A nanobody against a DUF1659 domain-containing protein from Aneurinibacillus

Target sequence: MSIVTAPESAQLVLVLQDGVDVKGNPRIKRRKLGPIRAAASSQEVYDTASAIASLQSLSFLRAEQVVQTQIEQG

Starting nanobody sequence: QVQLQESGGGLVQAGGSLRLTCALSERISRSSYVGWFRQPPGKEREFVASLFSANDNQHYTDSVKGRFTISRDNAENTLYLQMNSLKTEDTAVYYCAAILNLLDLENPTWDYWGQGTQVTVSS

Here is the predicted structure of the unmutated complex.
């Protein structure tokens, strides 16, 4: 009996800055953009995120990839 | 512990320029958010400018836009504020400050502060 794992998807998240508040603290926003292949390279993820970020006005800080992995008994 | 030390303040005539320098005691990561604040006489400390270290994304308070420029030198671990077209209203003690991990989602706060440098703009 072996344990099997298979990622279903990875979630691409943009981390954005919506300016600063009156005290100078950065306002951070996270936006989920949808599934991407879990095997996508870091460069591919960043390029996709950067391209999407260029279509909106908030400042782009970084991309995050959140991967869910199913762990089950096969 | 990061220590910050400002320099470059002084007395300058209105319309003049000054460049403030902030030396940091250790190299800060790319996720650090750095900035300048000022405290005018008799007033609370106020935001001036900020910079996200990883991509140089910058923000400025409205009253200094077009006149002040924040920048940094990674090799020397130094933050700058170039102040042009100075006005008497810019008179204040200027502080540099840092958030070492901006993307700590719970409560990013300005945790590290310099001791301040006086800028006095005469008419």
């Amino acid at each position: 009996m072996s344990i099997v794992t298979a990622p279903e998807s990875a979630q691409l998240v943009l981390v954005l800055q919506d300016g600063v508040d009156v005290k100078g603290n950065p306002r951070i926003k996270r936006r989920k953009l949808g599934p991407i292949r879990a095997a996508a390279s870091s460069q591919e993820v960043y390029d996709t995120a950067s391209a999407i970020a260029s279509l909106q006005s908030l400042s782009f800080l970084r991309a995050e990839q959140v991967v869910q992995t199913q762990i089950e008994q096969g | 512990q990061v220590q910050l030390q400002e320099s470059g303040g002084g007395l300058v005539q209105a319309g003049g320029s000054l460049r403030l320098t902030c030396a940091l005691s250790e190299r800060i990561s790319r996720s650090s958010y750095v900035g300048w604040f000022r405290q005018p006489p008799g007033k609370e400390r106020e935001f001036v400018a900020s910079l996200f270290s990883a991509n140089d994304n910058q923000h400025y308070t409205d009253s200094v836009k077009g006149r002040f420029t924040i920048s940094r030198d990674n090799a020397e671990n130094t933050l700058y504020l170039q102040m042009n077209s100075l006005k008497t209203e810019d008179t204040a003690v200027y502080y540099c400050a840092a958030i070492l991990n901006l993307l700590d989602l719970e409560n990013p706060t300005w945790d590290y502060w310099g001791q301040g440098t006086q800028v006095t703009v005469s008419s």

The site lies mostly on the target's strands. It includes a stretch from Q17 to R30, rich in small and uncharged residues, and a second from S57 to E64, where the hydrophobic F60 and L61 sit between serines and charged side chains. The nanobody meets it with all three binding loops (CDR1, CDR2 and CDR3) and with framework residue F47, which rests on target V20 and G24.

Every structure and binding outcome here is a computed prediction, and none has been measured. Residues are numbered sequentially along each chain, without an antibody numbering scheme. All replacements are in the nanobody, and each variant is compared with its parent, the best design up to that point.

The first variant combines L103->E and L105->D in CDR3. L103 packs against target V15, L61 and R62, while L105 has no lasting contact. The modeled complex suggests that the pair loosens binding, and the starting design remains the parent. No reliable binding pose emerges. A carboxylate at 103 would be costly to bury against valine and leucine, even with an arginine nearby, although the two replacements cannot be judged separately.

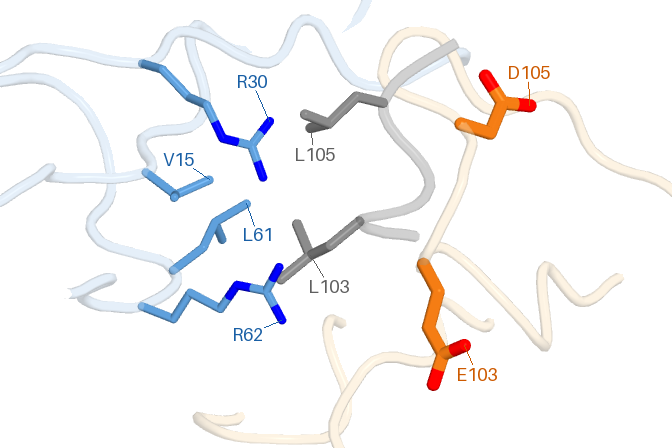
L103->E and L105->D on the parent's pose near target V15, R30, L61 and R62, with old side chains gray, new ones orange and target residues blue. Here and below, any dashes link polar atoms that lie close in one sampled model; the text counts only contacts that most of the models share.

In CDR2, F52->R replaces a ring that lies against target L61. Compared with the parent, this variant is predicted to bind worse, and it is set aside. The model cannot place it with confidence. The likely reason is that leucine needs a nonpolar partner, and arginine offers a flexible, charged chain that prefers water.

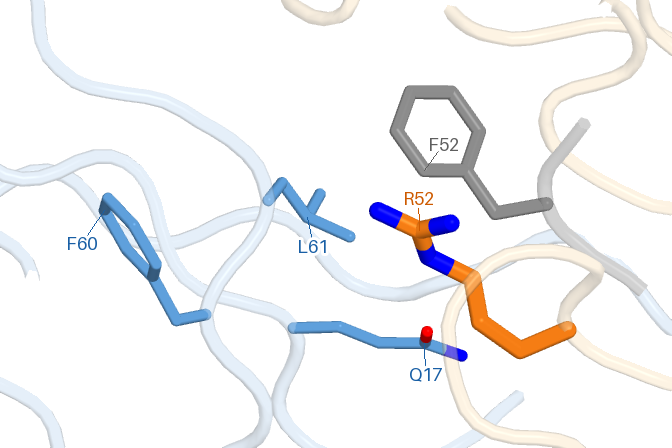
F52->R near target Q17, F60 and L61.

The next variant makes Y33->L, F52->I and P108->V. Y33, in CDR1, hydrogen-bonds to target Q17 and packs against Q17 and P26. F52 covers L61, and P108, in CDR3, only grazes N25. The expected effect on affinity is strongly detrimental, with no dependable pose. All the new side chains are hydrophobic, so nonpolar character alone seems insufficient. Two aromatic rings, a hydroxyl and proline's backbone constraint disappear together, and any of these losses could matter.

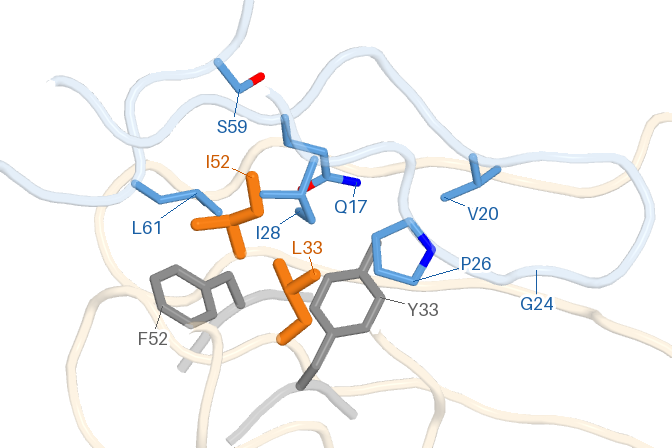
Y33->L and F52->I near target Q17, P26 and L61.

Y33->P with L103->F alters the tyrosine on target Q17 and P26 and the leucine on V15, L61 and R62. If both are made, the parent is predicted to remain the better binder. The variant finds no convincing position on the target. Proline cannot reproduce the tyrosine's hydrogen bond and may distort CDR1, while phenylalanine may be too bulky for the leucine's place.

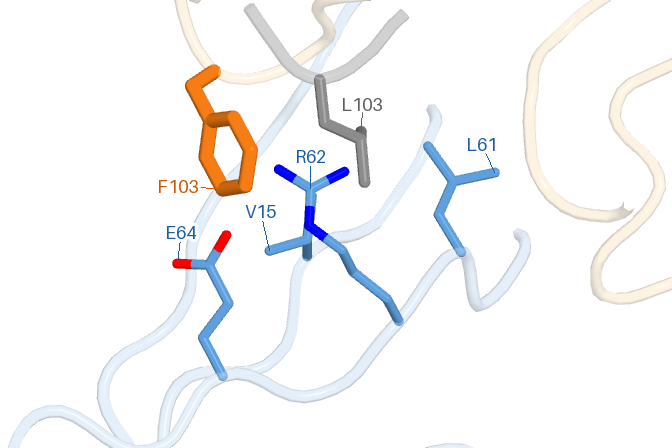
L103->F near target V15, L61, R62 and E64.

L105->G removes a CDR3 side chain that has no steady hold on the target. In this variant, the modeled interaction is essentially preserved, and the parent is kept. Glycine makes no lasting contact either, which suggests that the leucine contributes little here.

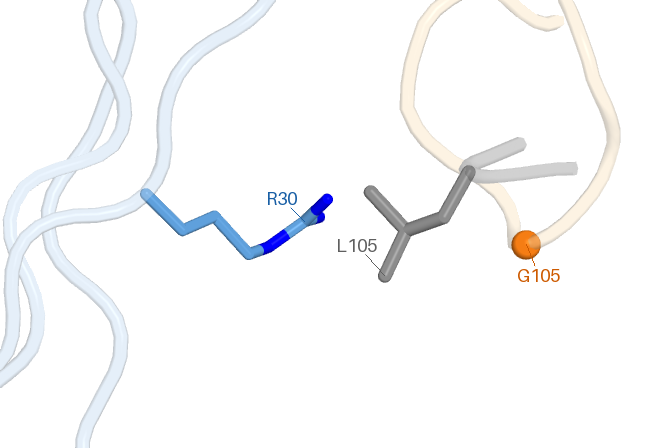
L105->G near target R30.

Another variant joins S50->T and N55->L in CDR2 with L102->M in CDR3. S50 brushes target V20, N55 hydrogen-bonds to the backbone of F60, and L102 packs against I28. The modeled complex suggests little change in binding, so none is carried forward. T50 lightly touches V20 and G24, L55 lies on F60 and L61, and the backbone of M102 bonds to R62. Nanobody E106 gains a salt bridge to target R30, but I99 leaves P26 and W110 loses its bond to the G24 backbone. These and other gains and losses appear to cancel.

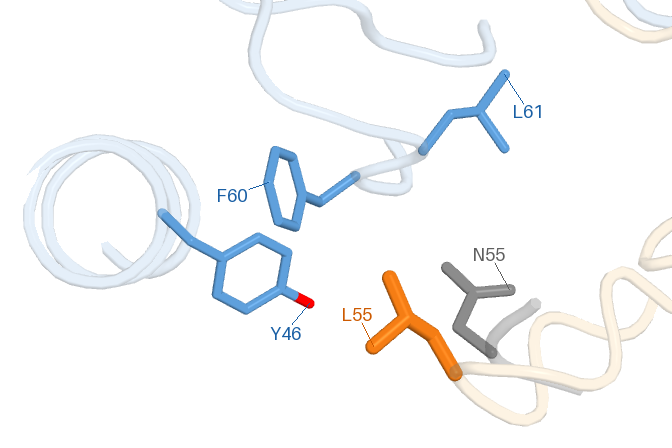
N55->L near target Y46, F60 and L61.

N55->D puts a carboxylate in place of the amide that bonds to the target's F60 backbone. Set against the parent, this variant is predicted to bind better, and it becomes the new parent. D55 hydrogen-bonds to target S59, a natural pairing of a charged acceptor with a serine. The effects spread: nanobody F52 now also packs on S59, L102 moves from I28 to L61, and E106 forms a salt bridge with R30, though L103 loses its packing on R62. The benefit probably reflects this resettling as well as the new bond.

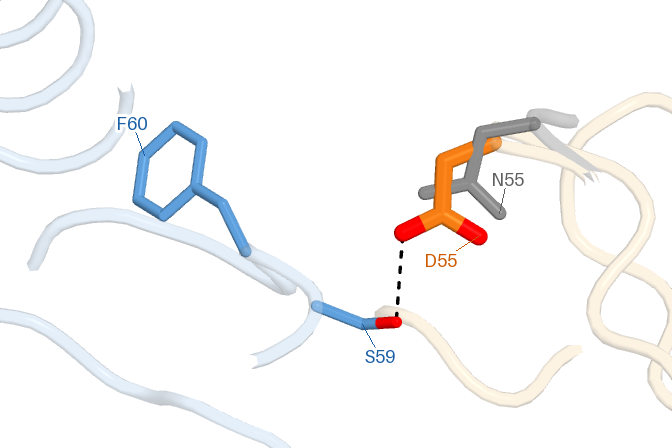
N55->D near target S59 and F60, with the old nanobody laid onto the new pose.

D55->S, N57->H and P108->F are then made together. In the new parent, D55 and its CDR2 neighbor N57 both hydrogen-bond to target S59, and P108 packs against P26 and I28. The predicted effect on affinity is severely detrimental, and no trustworthy pose remains. Both partners of S59 change at once, and a large ring takes the place of a compact proline, so the damage could arise in either loop.

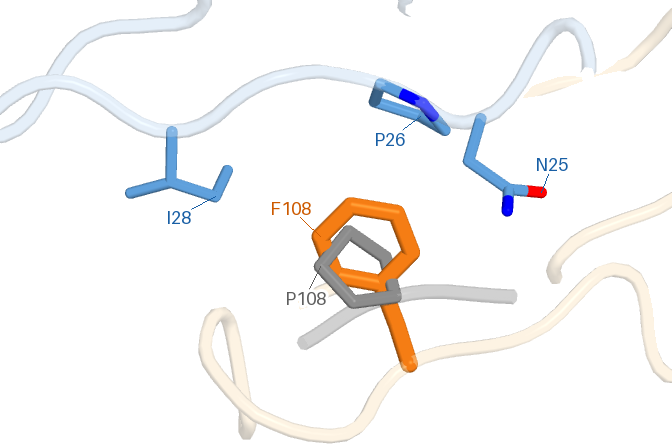
P108->F on the parent's pose near target N25, P26 and I28.

T109->R lengthens a CDR3 residue that just reaches target N25. With this replacement, the parent is expected to be the better binder, and it stays. R109 finds no steady partner. Elsewhere, nanobody F52 loses S59 and L102 loses P26 and L61, while H59 gains a hydrogen bond to target Q17 and the L102 backbone gains one to R62. The cost may come from the lost packing in this particular parent rather than from the arginine's own contacts.

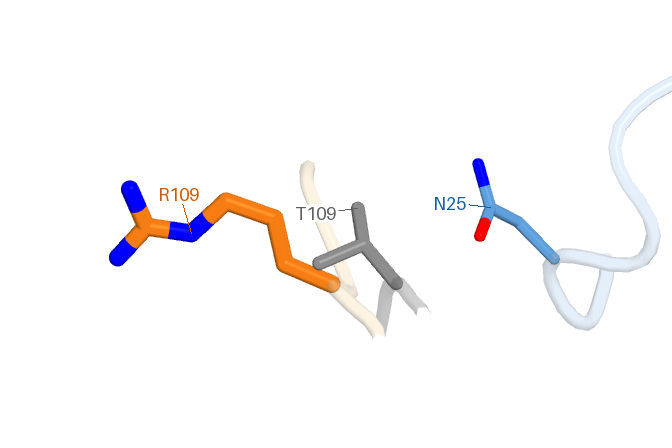
T109->R near target N25.

D104->R and W110->Y both fall in CDR3. D104 makes only glancing contact with target R62, whereas W110 packs against G24 and N25 and hydrogen-bonds to the G24 backbone. In this variant, the predicted interaction is strengthened, and both replacements pass into the parent. R104 still only grazes R62, Y110 merely brushes G24 and N25, and T109 now packs against N25. These contacts do not readily explain the gain, and neither replacement can be credited alone.

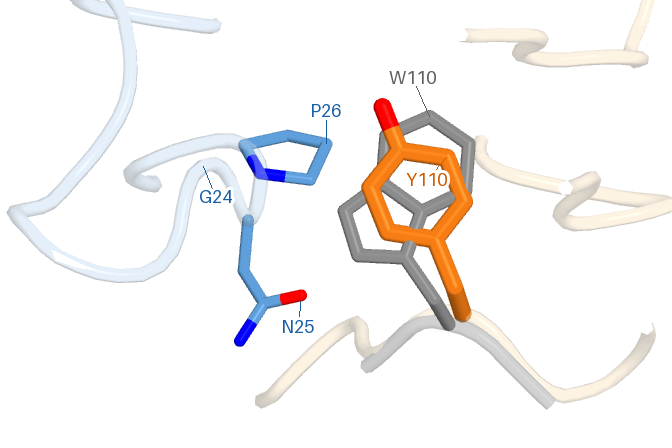
W110->Y near target G24, N25 and P26.

E106->D shortens the CDR3 acid that forms salt bridges with target R30 and R62. The modeled complex suggests that binding is about unchanged, and the parent keeps its glutamate. D106 retains both bridges, although it lies close to the like charge of target E64. The two arginines seem to accept an acid of either length.

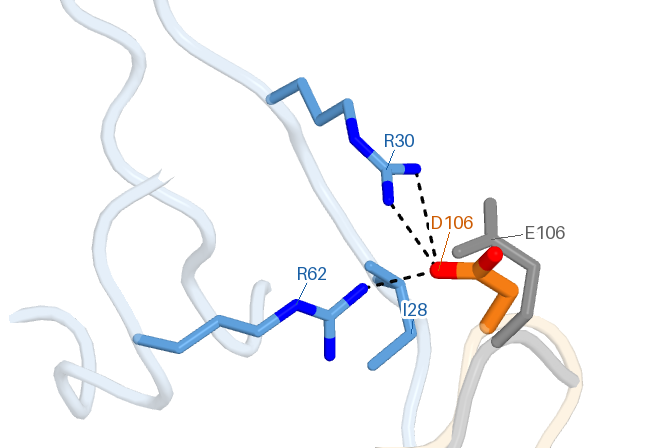
E106->D near target I28, R30 and R62.

The following variant carries S50->Q, E106->L and Y110->L. S50 lightly touches target V20, E106 bridges R30 and R62, and Y110 brushes G24 and N25. Its predicted binding is far worse than the parent's, and the model gives it no settled pose. Leucine at 106 cannot pair with either arginine, which is a plausible cause, but the larger residue at 50 and the missing ring at 110 may contribute.

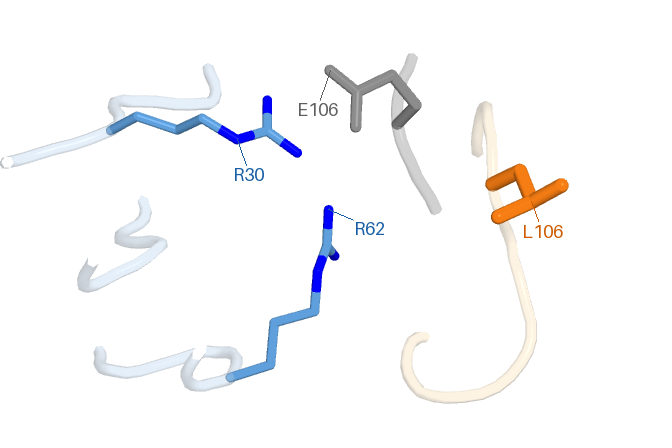
E106->L on the parent's pose near target R30 and R62.

D55->A, P108->F and Y110->H change the aspartate bonded to target S59, the proline on P26 and I28, and the tyrosine beside G24 and N25. The expected effect on affinity is heavily detrimental, again without a reliable pose. Alanine's side chain cannot hydrogen-bond, and phenylalanine may crowd the surface that proline fits. Both variants containing F108 also give up D55, so the two effects remain entangled.

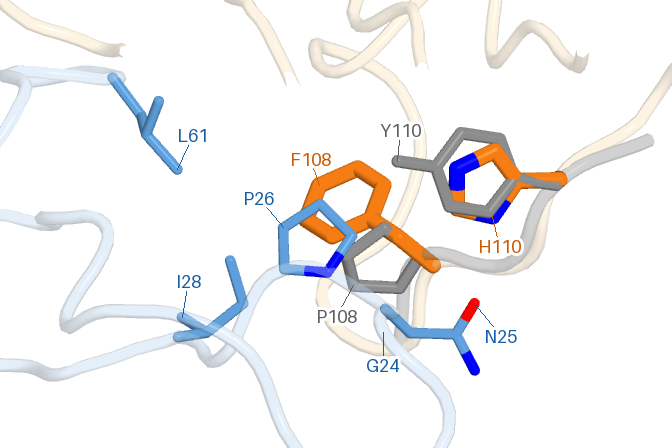
P108->F and Y110->H on the parent's pose near target G24, N25, P26 and I28.

S32->N in CDR1 is next combined with L105->S and E106->D. S32 has no steady contact, L105 now grazes target I28 and R62, and E106 bridges R30 and R62. With all three in place, the parent is predicted to be outperformed, and this variant succeeds it. N32 remains without a partner, the backbone of S105 hydrogen-bonds to R62, and D106 keeps both salt bridges while lying near E64. Since E106->D alone makes little difference, the gain probably needs at least one of the other replacements. Serine may let the loop present its backbone to R62, but its effect is not isolated.

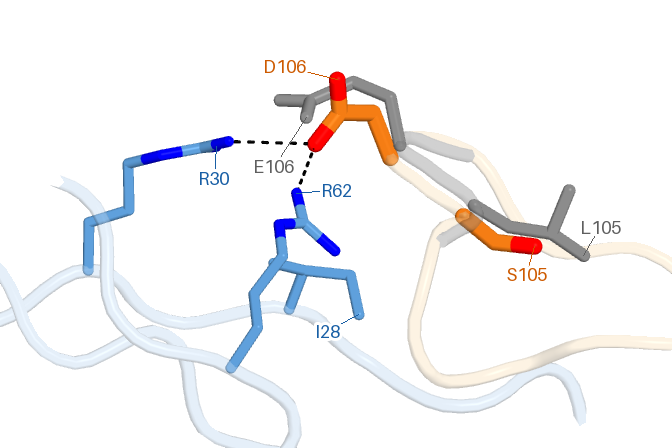
E106->D and L105->S near target I28, R30 and R62.

Y33->V puts a small branched side chain in place of the ring that bonds to target Q17 and packs against Q17 and P26. In this variant, the modeled interaction is weakened, and the tyrosine is retained. V33 scarcely reaches P26 and has no contact with Q17, and nanobody S105 also loses its bond to R62. Valine apparently lacks both the reach and the polar tip that this position uses.

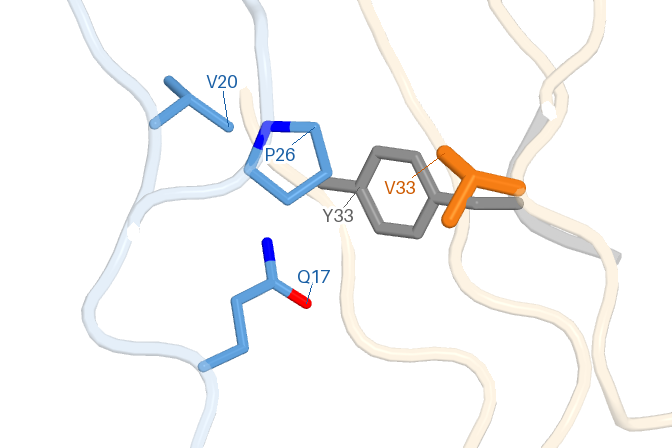
Y33->V near target Q17, V20 and P26.

Y33->N, D55->N and P108->Q introduce three amides. The old residues contact target Q17 and P26, S59, and P26 and I28, respectively. The modeled complex suggests that the combination loosens binding greatly, so the parent stands. N33 keeps P26 but loses Q17, N55 still bonds to S59, and Q108 only skims N25, P26 and I28. Nanobody L102 and L103 both leave L61, and L102 also leaves P26. New packing by F47 on K23 and F52 on Q17 does not appear to make up for this loss of hydrophobic contact.

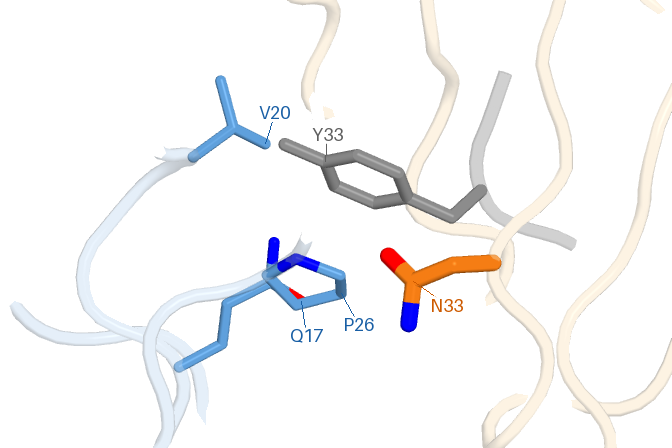
Y33->N near target Q17, V20 and P26.

T109->R is tried again, now in a parent whose threonine packs against target N25. In this comparison, predicted binding is about equivalent, and the threonine stays. R109 packs against N25 too, and the other contacts hold. The earlier penalty thus seems to depend on the surrounding sequence, though arginine offers no advantage in either setting.

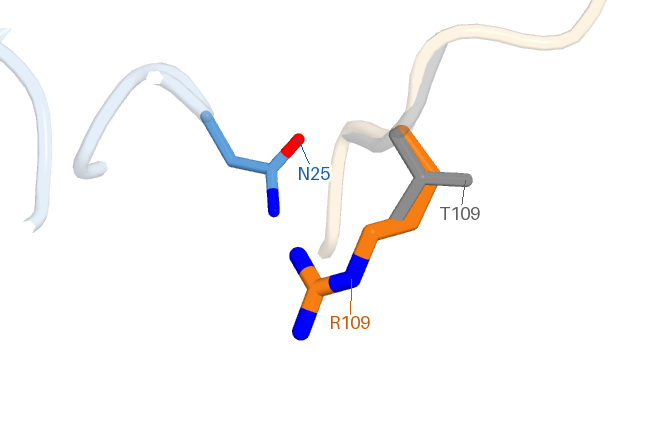
T109->R near target N25.

H59->I replaces a CDR2 histidine that rests on target G19 and V20. No appreciable effect on affinity is expected, and the parent is unchanged. I59 covers the same two residues, suggesting that this contact needs bulk more than histidine's polarity. Nanobody N57 loses its hydrogen bond to target S59 with no evident net cost.

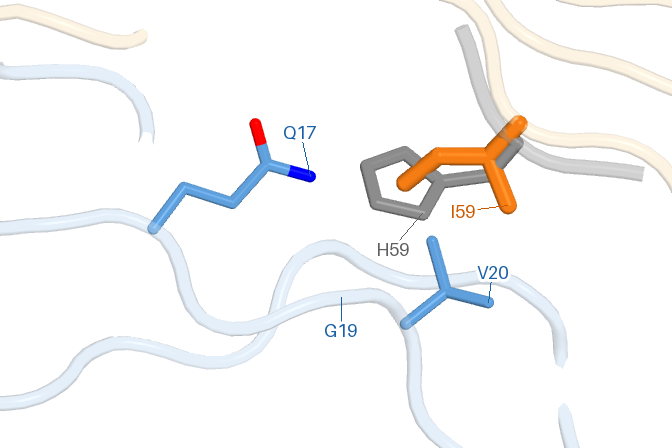
H59->I near target Q17, G19 and V20.

The best design overall carries S32->N, N55->D, D104->R, L105->S, E106->D and W110->Y. It is predicted to bind far better than the starting nanobody, with moderate confidence in the modeled interface.

Final nanobody sequence: QVQLQESGGGLVQAGGSLRLTCALSERISRSNYVGWFRQPPGKEREFVASLFSADDNQHYTDSVKGRFTISRDNAENTLYLQMNSLKTEDTAVYYCAAILNLLRSDNPTYDYWGQGTQVTVSS

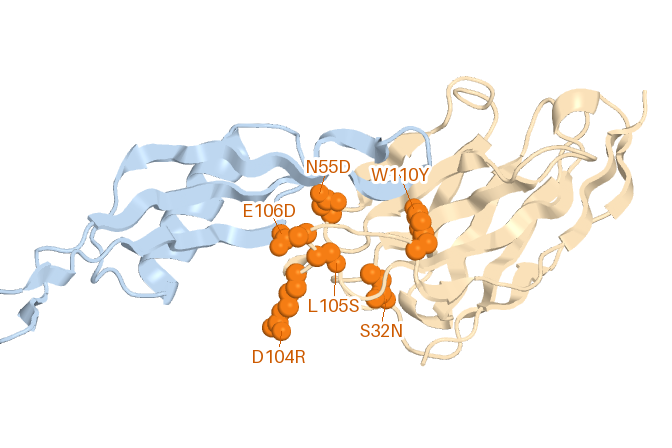
The whole final complex, with the target pale blue, the nanobody pale orange and the side chains that differ from the start shown as orange spheres.

On this target, the predictions favor close nonpolar packing on P26, I28 and L61, supported by a few specific polar contacts. Nanobody Y33 supplies a ring for target P26 and a hydrogen bond for Q17, and every variant that replaces it fares worse. F52, L102 and L103 cover target L61, I99 and P108 add packing on P26, and P108 also reaches I28. Target V20 is covered by F47 and by position 59, where histidine or isoleucine serves. Among the polar contacts, the models favor aspartate at 55 for target S59 and either acid at 106 between R30 and R62, with the backbone at 103 and 105 also bonding to R62.

The predictions argue against placing charge on the L61 patch or shrinking Y33. They also disfavor removing the acids at 55 and 106 or replacing P108, although that evidence comes from combined replacements. Position 105 needs no large side chain, and position 109 gains nothing from arginine.